The binder covers a small patch of β-sheet on PqqD, the bacterial peptide chaperone of pyrroloquinoline quinone biosynthesis. Exposed leucines and a valine make the patch largely hydrophobic, with an arginine and a glutamate alongside and a proline-containing loop at one end.

Target sequence: MNNNVGLQRTDIVEIDPTFLFRWEEPQRAYVLLYPEGLVKLNSTAGEILAVVAQTVAVGDLLDNFIAKYNNPDIEDDILTFLEASNERGWVRIKR

Starting design, an 88-residue minibinder: MRKKVKLEDVKDKEKLRKYFSDDVRYYKVYREDNPEEPILFKFNSVDEFLDFLKEIVDAFGPKELYIDDDGTIYLELENGYTWVIEEV

The predicted pose of the binder on its target:
């Protein structure tokens, strides 16, 4: 196991508190608002972050989406998205 | 006329309610230097809007808050940006 690389199933993820994460009906999308700007999220990103907003373990999030889509092959895509979101500052990792 | 509002007053909805109607409200939210790319927000009541205002003030930490006579809100941030919350 390499603790310097990648997310672990026991890691806790949440929306960074500097971001406002909201569904906006006029946009028909989830949005992230922060002091320097705003992001309109695509539907997949919005769905994933809506689960992250509940502050969850990575493993539980993965199990949710694998079960929802009956497709274990999406795991790497979700992990890649979570890592990119953390790099962008959208998602905070608690270990 | 743009009036300076104490930041702590966002916690007291009765102090701010006079600037807004009770109807369903739609707002544009945008940076003042980029008004062509707003995000549209819908609030079903003035209470929902005031909750949002408190939330954005808490998250953005503005140094100043102004409300115009028509209810337009200006959030001046430490980073030099001003955010506008303007009813559509």
């Amino acid at each position: 196991m390499n603790n310097n690389v990648g997310l672990q199933r026991t890691d806790i993820v949440e929306i960074d508190p500097t971001f406002l994460f909201r569904w906006e009906e006029p946009q028909r999308a989830y949005v992230l608002l922060y002091p320097e700007g705003l992001v309109k999220l695509n539907s997949t990103a919005g769905e994933i972050l809506a689960v992250v907003a509940q502050t969850v373990a990575v493993g539980d999030l993965l199990d949710n989406f694998i079960a929802k889509y009956n497709n274990p092959d999406i795991e790497d895509d979700i992990l890649t998205f979570l890592e990119a979101s953390n790099e962008r500052g959208w998602v905070r990792i608690k270990r | 006329m743009r009036k300076k509002v104490k930041l702590e007053d966002v916690k007291d909805k009765e102090k701010l309610r006079k600037y807004f109607s009770d109807d369903v409200r739609y707002y544009k939210v945008y940076r003042e230097d980029n008004p062509e790319e707003p995000i549209l927000f819908k609030f079903n009541s003035v209470d929902e809007f005031l909750d949002f205002l408190k939330e954005i003030v808490d998250a953005f930490g503005p140094k100043e808050l102004y409300i115009d006579d028509d209810g337009t809100i200006y959030l001046e941030l430490e980073n030099g940006y001003t955010w506008v919350i303007e009813e559509v």

All structures and effects on binding here are computed rather than measured, and may be mistaken. Initially, the binder's second strand lies against target R22, E24 and P26, its third helix covers target L20 and L33, and its first, fourth and fifth strands meet the target's P35–E36 loop. Each mutant is built on the running best, beginning with this design.

Once D23E/L40E/W83L is introduced, the design becomes a weaker predicted binder and is set aside. Binder D23 is a loop residue without steady contact, L40 rests on target P26, and W83 covers target P35, G37 and L38 while hydrogen-bonding to the P35 backbone. The mutant cannot be placed reliably on the target, so the cause remains open.

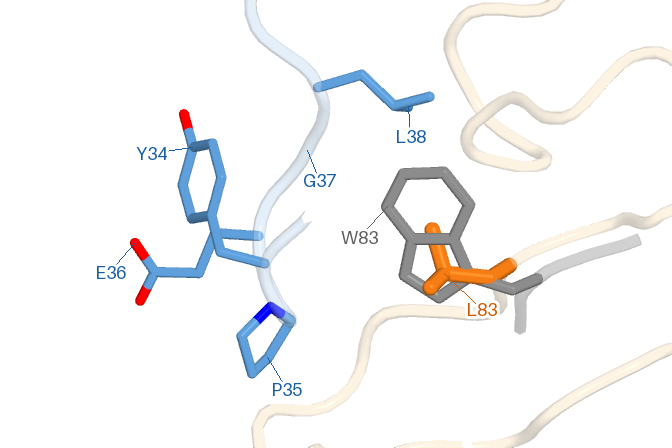
Binder W83L beside target Y34 through L38, with the old side chain gray, the new one orange and target residues blue. Throughout, dashed lines are the polar contacts of just the one model drawn; only those that persist from model to model count as bonds in the text.

Predicted binding by V29I/R31K/F60W surpasses that of the running best, and all three substitutions are kept. In the third helix, W60 retains the phenylalanine's contacts with target L33, Y34 and P35, reaches L20 and hydrogen-bonds to the T18 backbone. Tryptophan's larger ring and NH donor plausibly help, though their effect is not isolated. Binder K31 preserves the bond to the target E36 backbone, while I29 makes no steady contact.

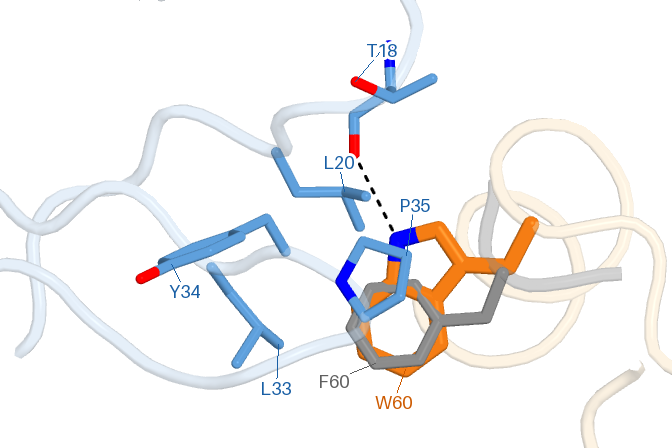
Binder F60W with target T18, L20, L33, Y34 and P35.

According to the prediction, L16M/W60F binds worse than the running best and is dropped. Binder position 16, in the second helix, stays out of the interface. Restoring phenylalanine at 60 removes that position's contacts with target T18 and L20, which supports a role for the tryptophan.

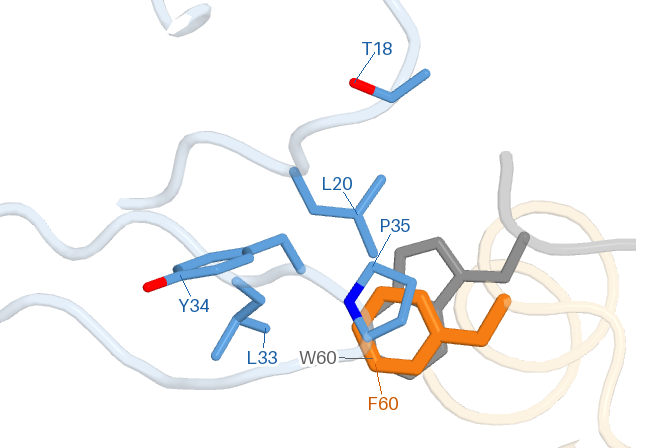
Binder W60F with target T18, L20, L33, Y34 and P35.

With F41Y/L77N, the design becomes a much weaker predicted binder, and neither substitution is kept. Binder F41, on the second strand, lies against target R22, E24, L33 and L38, while L77, on the fourth, touches target P35. No dependable pose emerges, but both changes put polar groups at packing sites, where shedding water may be costly.

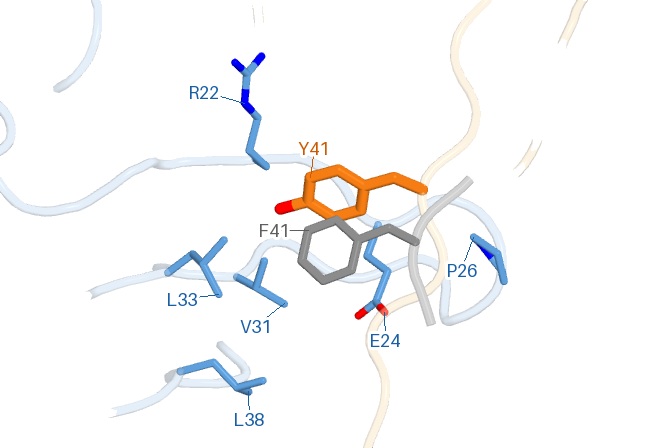
Binder F41Y among target R22, E24, P26, V31, L33 and L38.

Computed binding by F41H/L77D trails far behind the running best, which stands. The same binder sites now receive a smaller, polar ring and a negative charge, again without a reliable pose. At least one of them probably needs a nonpolar side chain.

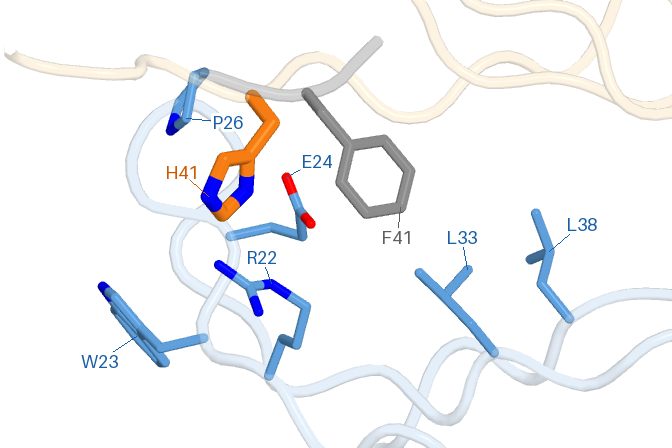
Binder F41H among target R22, W23, E24, P26, L33 and L38.

The prediction has K31Y/L40Y binding far worse than the running best, so it is discarded. Binder K31 bonds to the target E36 backbone, and L40 packs against target P26 and makes a backbone hydrogen bond to Q27. Bulky rings may fit these sites poorly, but the mutant's placement is too uncertain to tell.

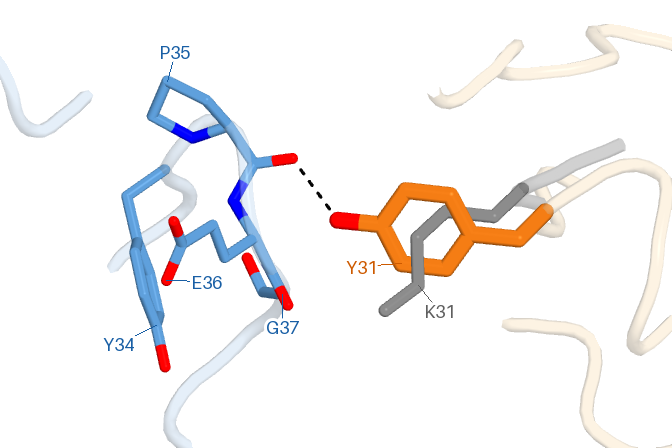
Binder K31Y beside target Y34, P35, E36 and G37.

Once I56M/A59S is introduced, predicted binding becomes neither tighter nor weaker, and the running best stays. Both original residues, in the third helix, only graze the target. Binder M56 now packs against target L20, and S59 hydrogen-bonds to the target P17 backbone. Added contacts need not bring a net gain.

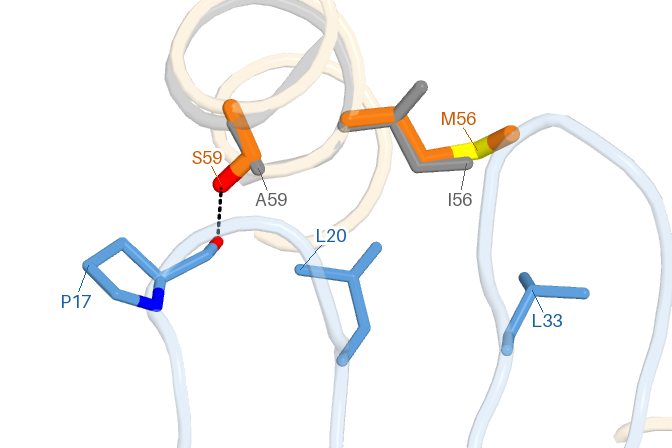
Binder I56M/A59S with target P17, L20 and L33.

Modelled binding by K31Y/F52S/W60F falls far short of the running best, and the mutant is dropped. It has no trustworthy pose. Binder F52 covers target L20, R22 and L33, a surface serine is probably too small to span, but the simultaneous loss of K31 and W60 prevents assigning blame.

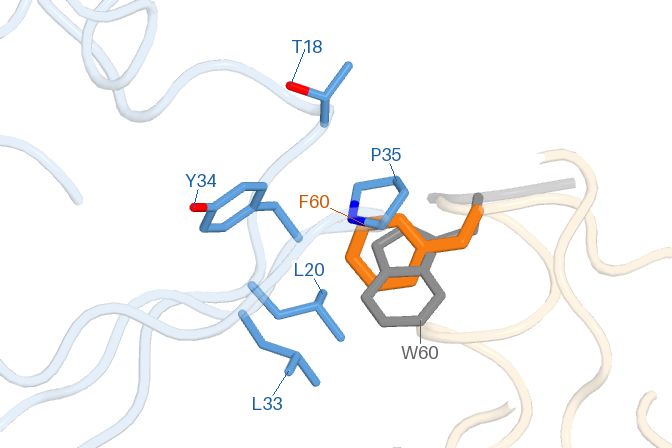
Binder W60F beside target T18, L20, L33, Y34 and P35.

According to the prediction, K31F/L40N binds worse than the running best and is not kept. Binder F31 leans on target E36 and G37, but its ring cannot donate lysine's hydrogen bond. Binder N40 still touches target P26 but loses the backbone bond to Q27. Either change could matter.

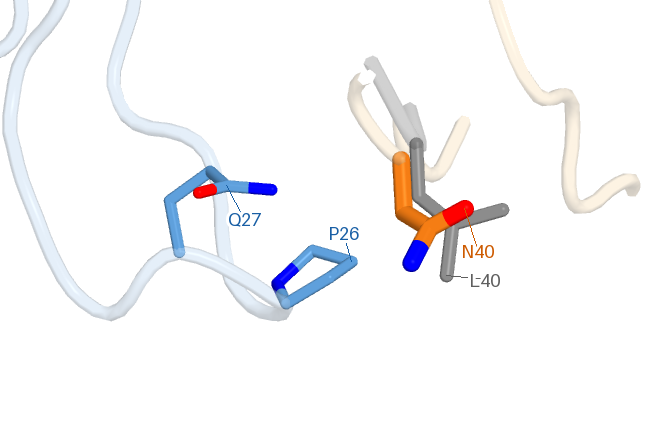
Binder L40N with target P26 and Q27.

With K42Q/F52Y, the design becomes a tighter predicted binder and the new running best. Binder Q42 keeps the contact with target P26 and adds backbone hydrogen bonds to R22 and E24, suggesting a better-seated second strand. Binder Y52 covers target L20, R22 and L33 as phenylalanine did. The two contributions cannot be separated.

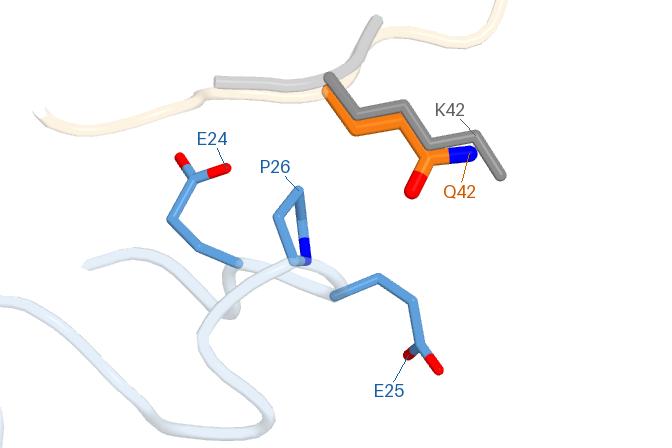
Binder K42Q with target E24, E25 and P26.

Predicted binding by Y27R/L77M/E78K lags far behind the running best, so all three are discarded. Binder positions 27 and 78 make no steady target contact before or after. At 77, methionine only brushes target P35, where the branched leucine packed, though effects of the other substitutions on the fold remain possible.

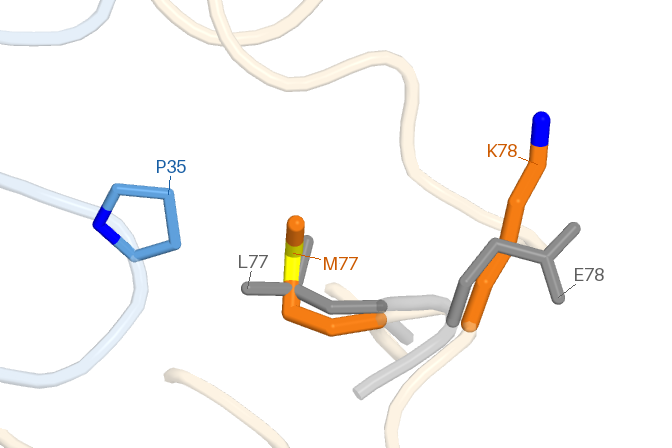
Binder L77M/E78K near target P35.

The K31Q/E48H mutant is expected to bind worse than the running best and is set aside. Binder Q31 retains the bond to the target E36 backbone, and position 48 still only skims target R22. These local contacts explain little, although elsewhere binder Q42 loses its backbone bond to target E24.

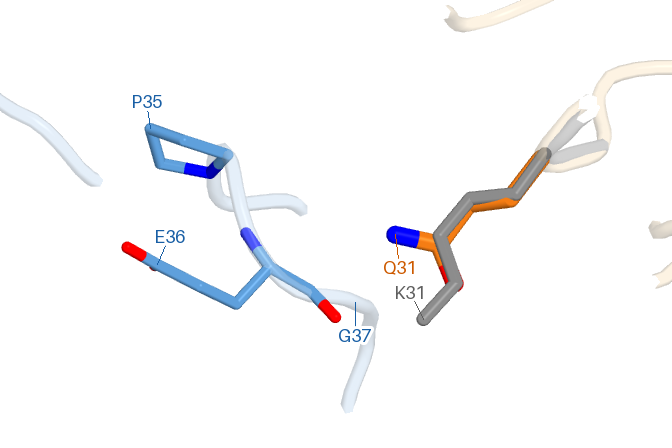
Binder K31Q beside target P35, E36 and G37.

Introducing L16M/D23E makes the design neither a tighter nor a weaker predicted binder, and the pair is not retained. Neither position engages the target in either form. This apparent tolerance points to W60F as the likelier cause of the earlier L16M/W60F setback.

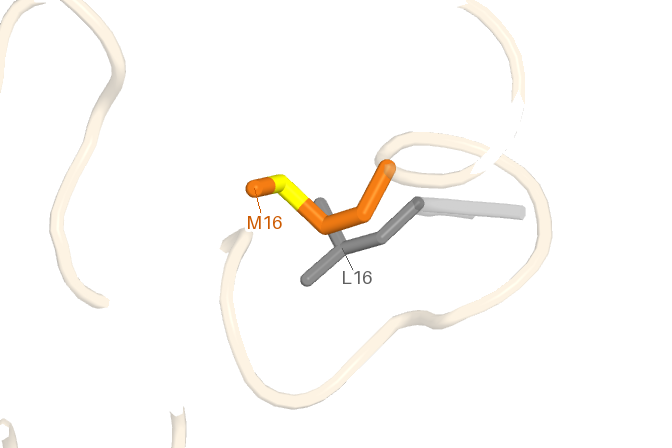
Binder L16M, with no target residue close enough to draw.

Computed binding by R25E/L75I exceeds that of the running best, and both substitutions carry forward. Neither binder position, 25 in a loop or 75 on the fourth strand, has a steady target contact before or after. The contacts do not explain the gain; altered charge or internal packing might.

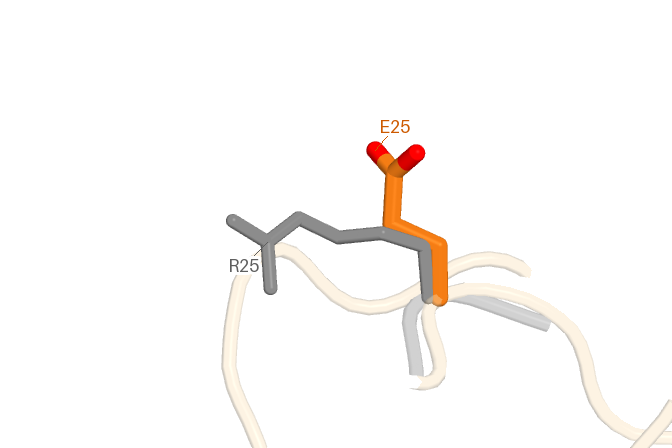
Binder R25E, with no target residue close enough to draw.

According to the prediction, F43E/N79S binds about as well as the running best, which stays. At binder loop position 43, packing against target R22 gives way to a salt bridge with it, while position 79 loses its glancing contact with target P35 and E36. Binder Q42 also loses its backbone bond to target R22, so gains and losses may cancel.

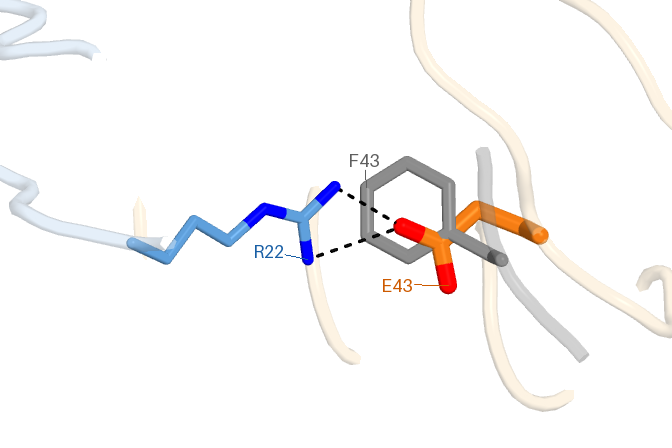
Binder F43E with target R22.

Once D58N/L77M is introduced, the design becomes a much weaker predicted binder and is dropped. Binder position 58 has no steady target contact, and M77 again scarcely meets target P35. Two large setbacks sharing L77M suggest that shape matters here as well as hydrophobicity.

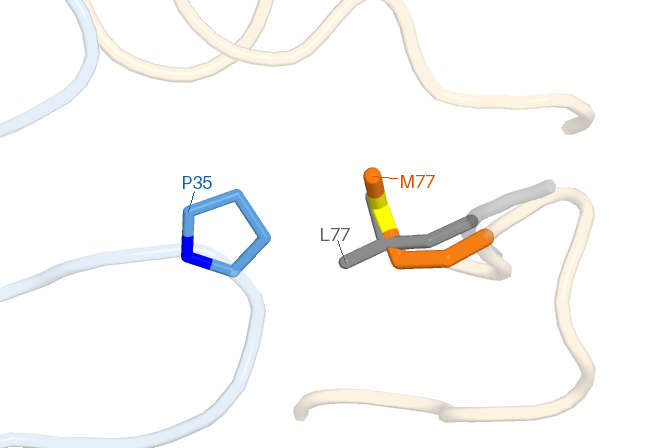
Binder L77M near target P35.

Predicted binding by D23E/W83T surpasses that of the running best, and the pair is adopted. Binder position 23 remains out of contact. The small T83 gives up tryptophan's packing and its bond to the target P35 backbone, only grazing L33. Meanwhile, binder K31 trades its bond to the target E36 backbone for bonds to those of Y34 and P35, and binder I29 gains target L38. Removing the bulky ring may let these neighbors settle against the target, though W83T is not tested alone.

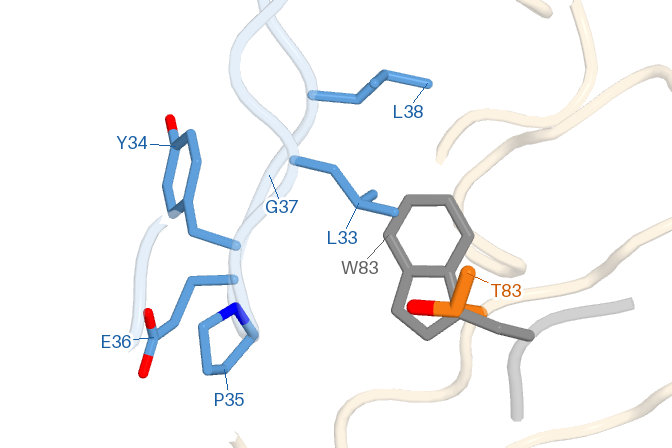
Binder W83T beside target L33 through L38.

The prediction has Y52D/I56D/L77Y binding far worse than the running best, and it is discarded. Binder Y52 and I56 both cover target L20 and L33, where aspartates would press charge against hydrocarbon, and tyrosine at 77 may crowd target P35. Without a reliable pose, both explanations are inferences.

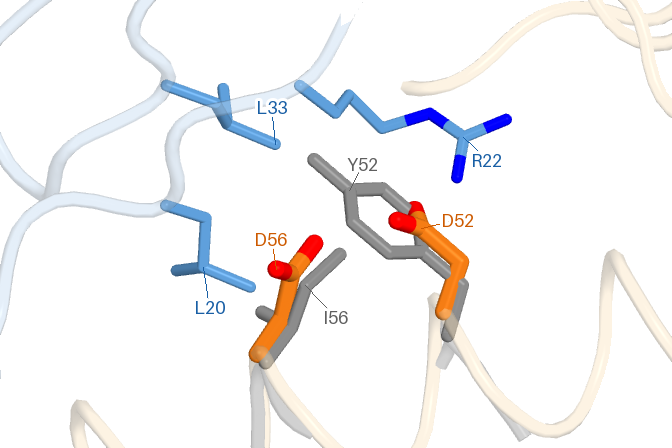
Binder Y52D/I56D, laid onto the earlier design's pose, with target L20, R22 and L33.

The overall best carries D23E/R25E/V29I/R31K/K42Q/F52Y/F60W/L75I/W83T. It is predicted to bind far better than the starting design, with a confidently modelled interface.

Final sequence: MRKKVKLEDVKDKEKLRKYFSDEVEYYKIYKEDNPEEPILFQFNSVDEFLDYLKEIVDAWGPKELYIDDDGTIYIELENGYTTVIEEV

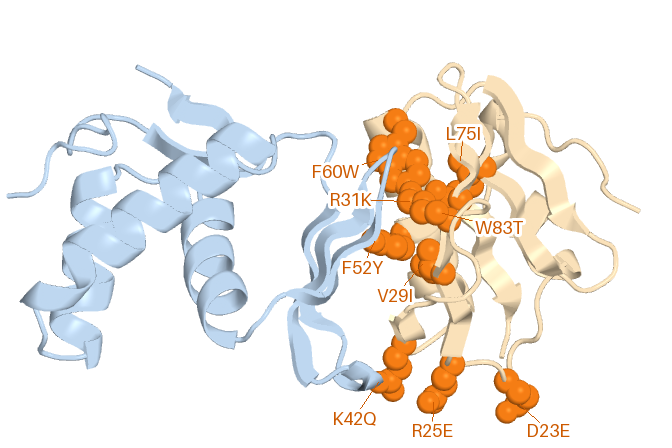
The final complex, with the target pale blue, the binder pale orange and side chains that differ from the start as orange spheres.

The predictions favor a binder that covers the target's leucines with large, mostly nonpolar side chains: Y52, I56 and W60 over target L20 and L33, and I39 and F41 over target V31 and L38. They also favor leucine at binder positions 40 and 77, against target P26 and P35 respectively. Around this packing, the preferred design makes hydrogen bonds involving the backbone, from binder W60 to target T18, from Q42 to target R22 and E24, and from K31 to target Y34, P35 and G37. Binder position 83 can be as small as threonine.

Because the substitutions come in groups, the warnings are tentative. The predictions argue against small polar or charged residues across binder positions 52 and 56, polar rings at 41, replacing lysine at 31 or tryptophan at 60, and exchanging leucine at 77, even for methionine.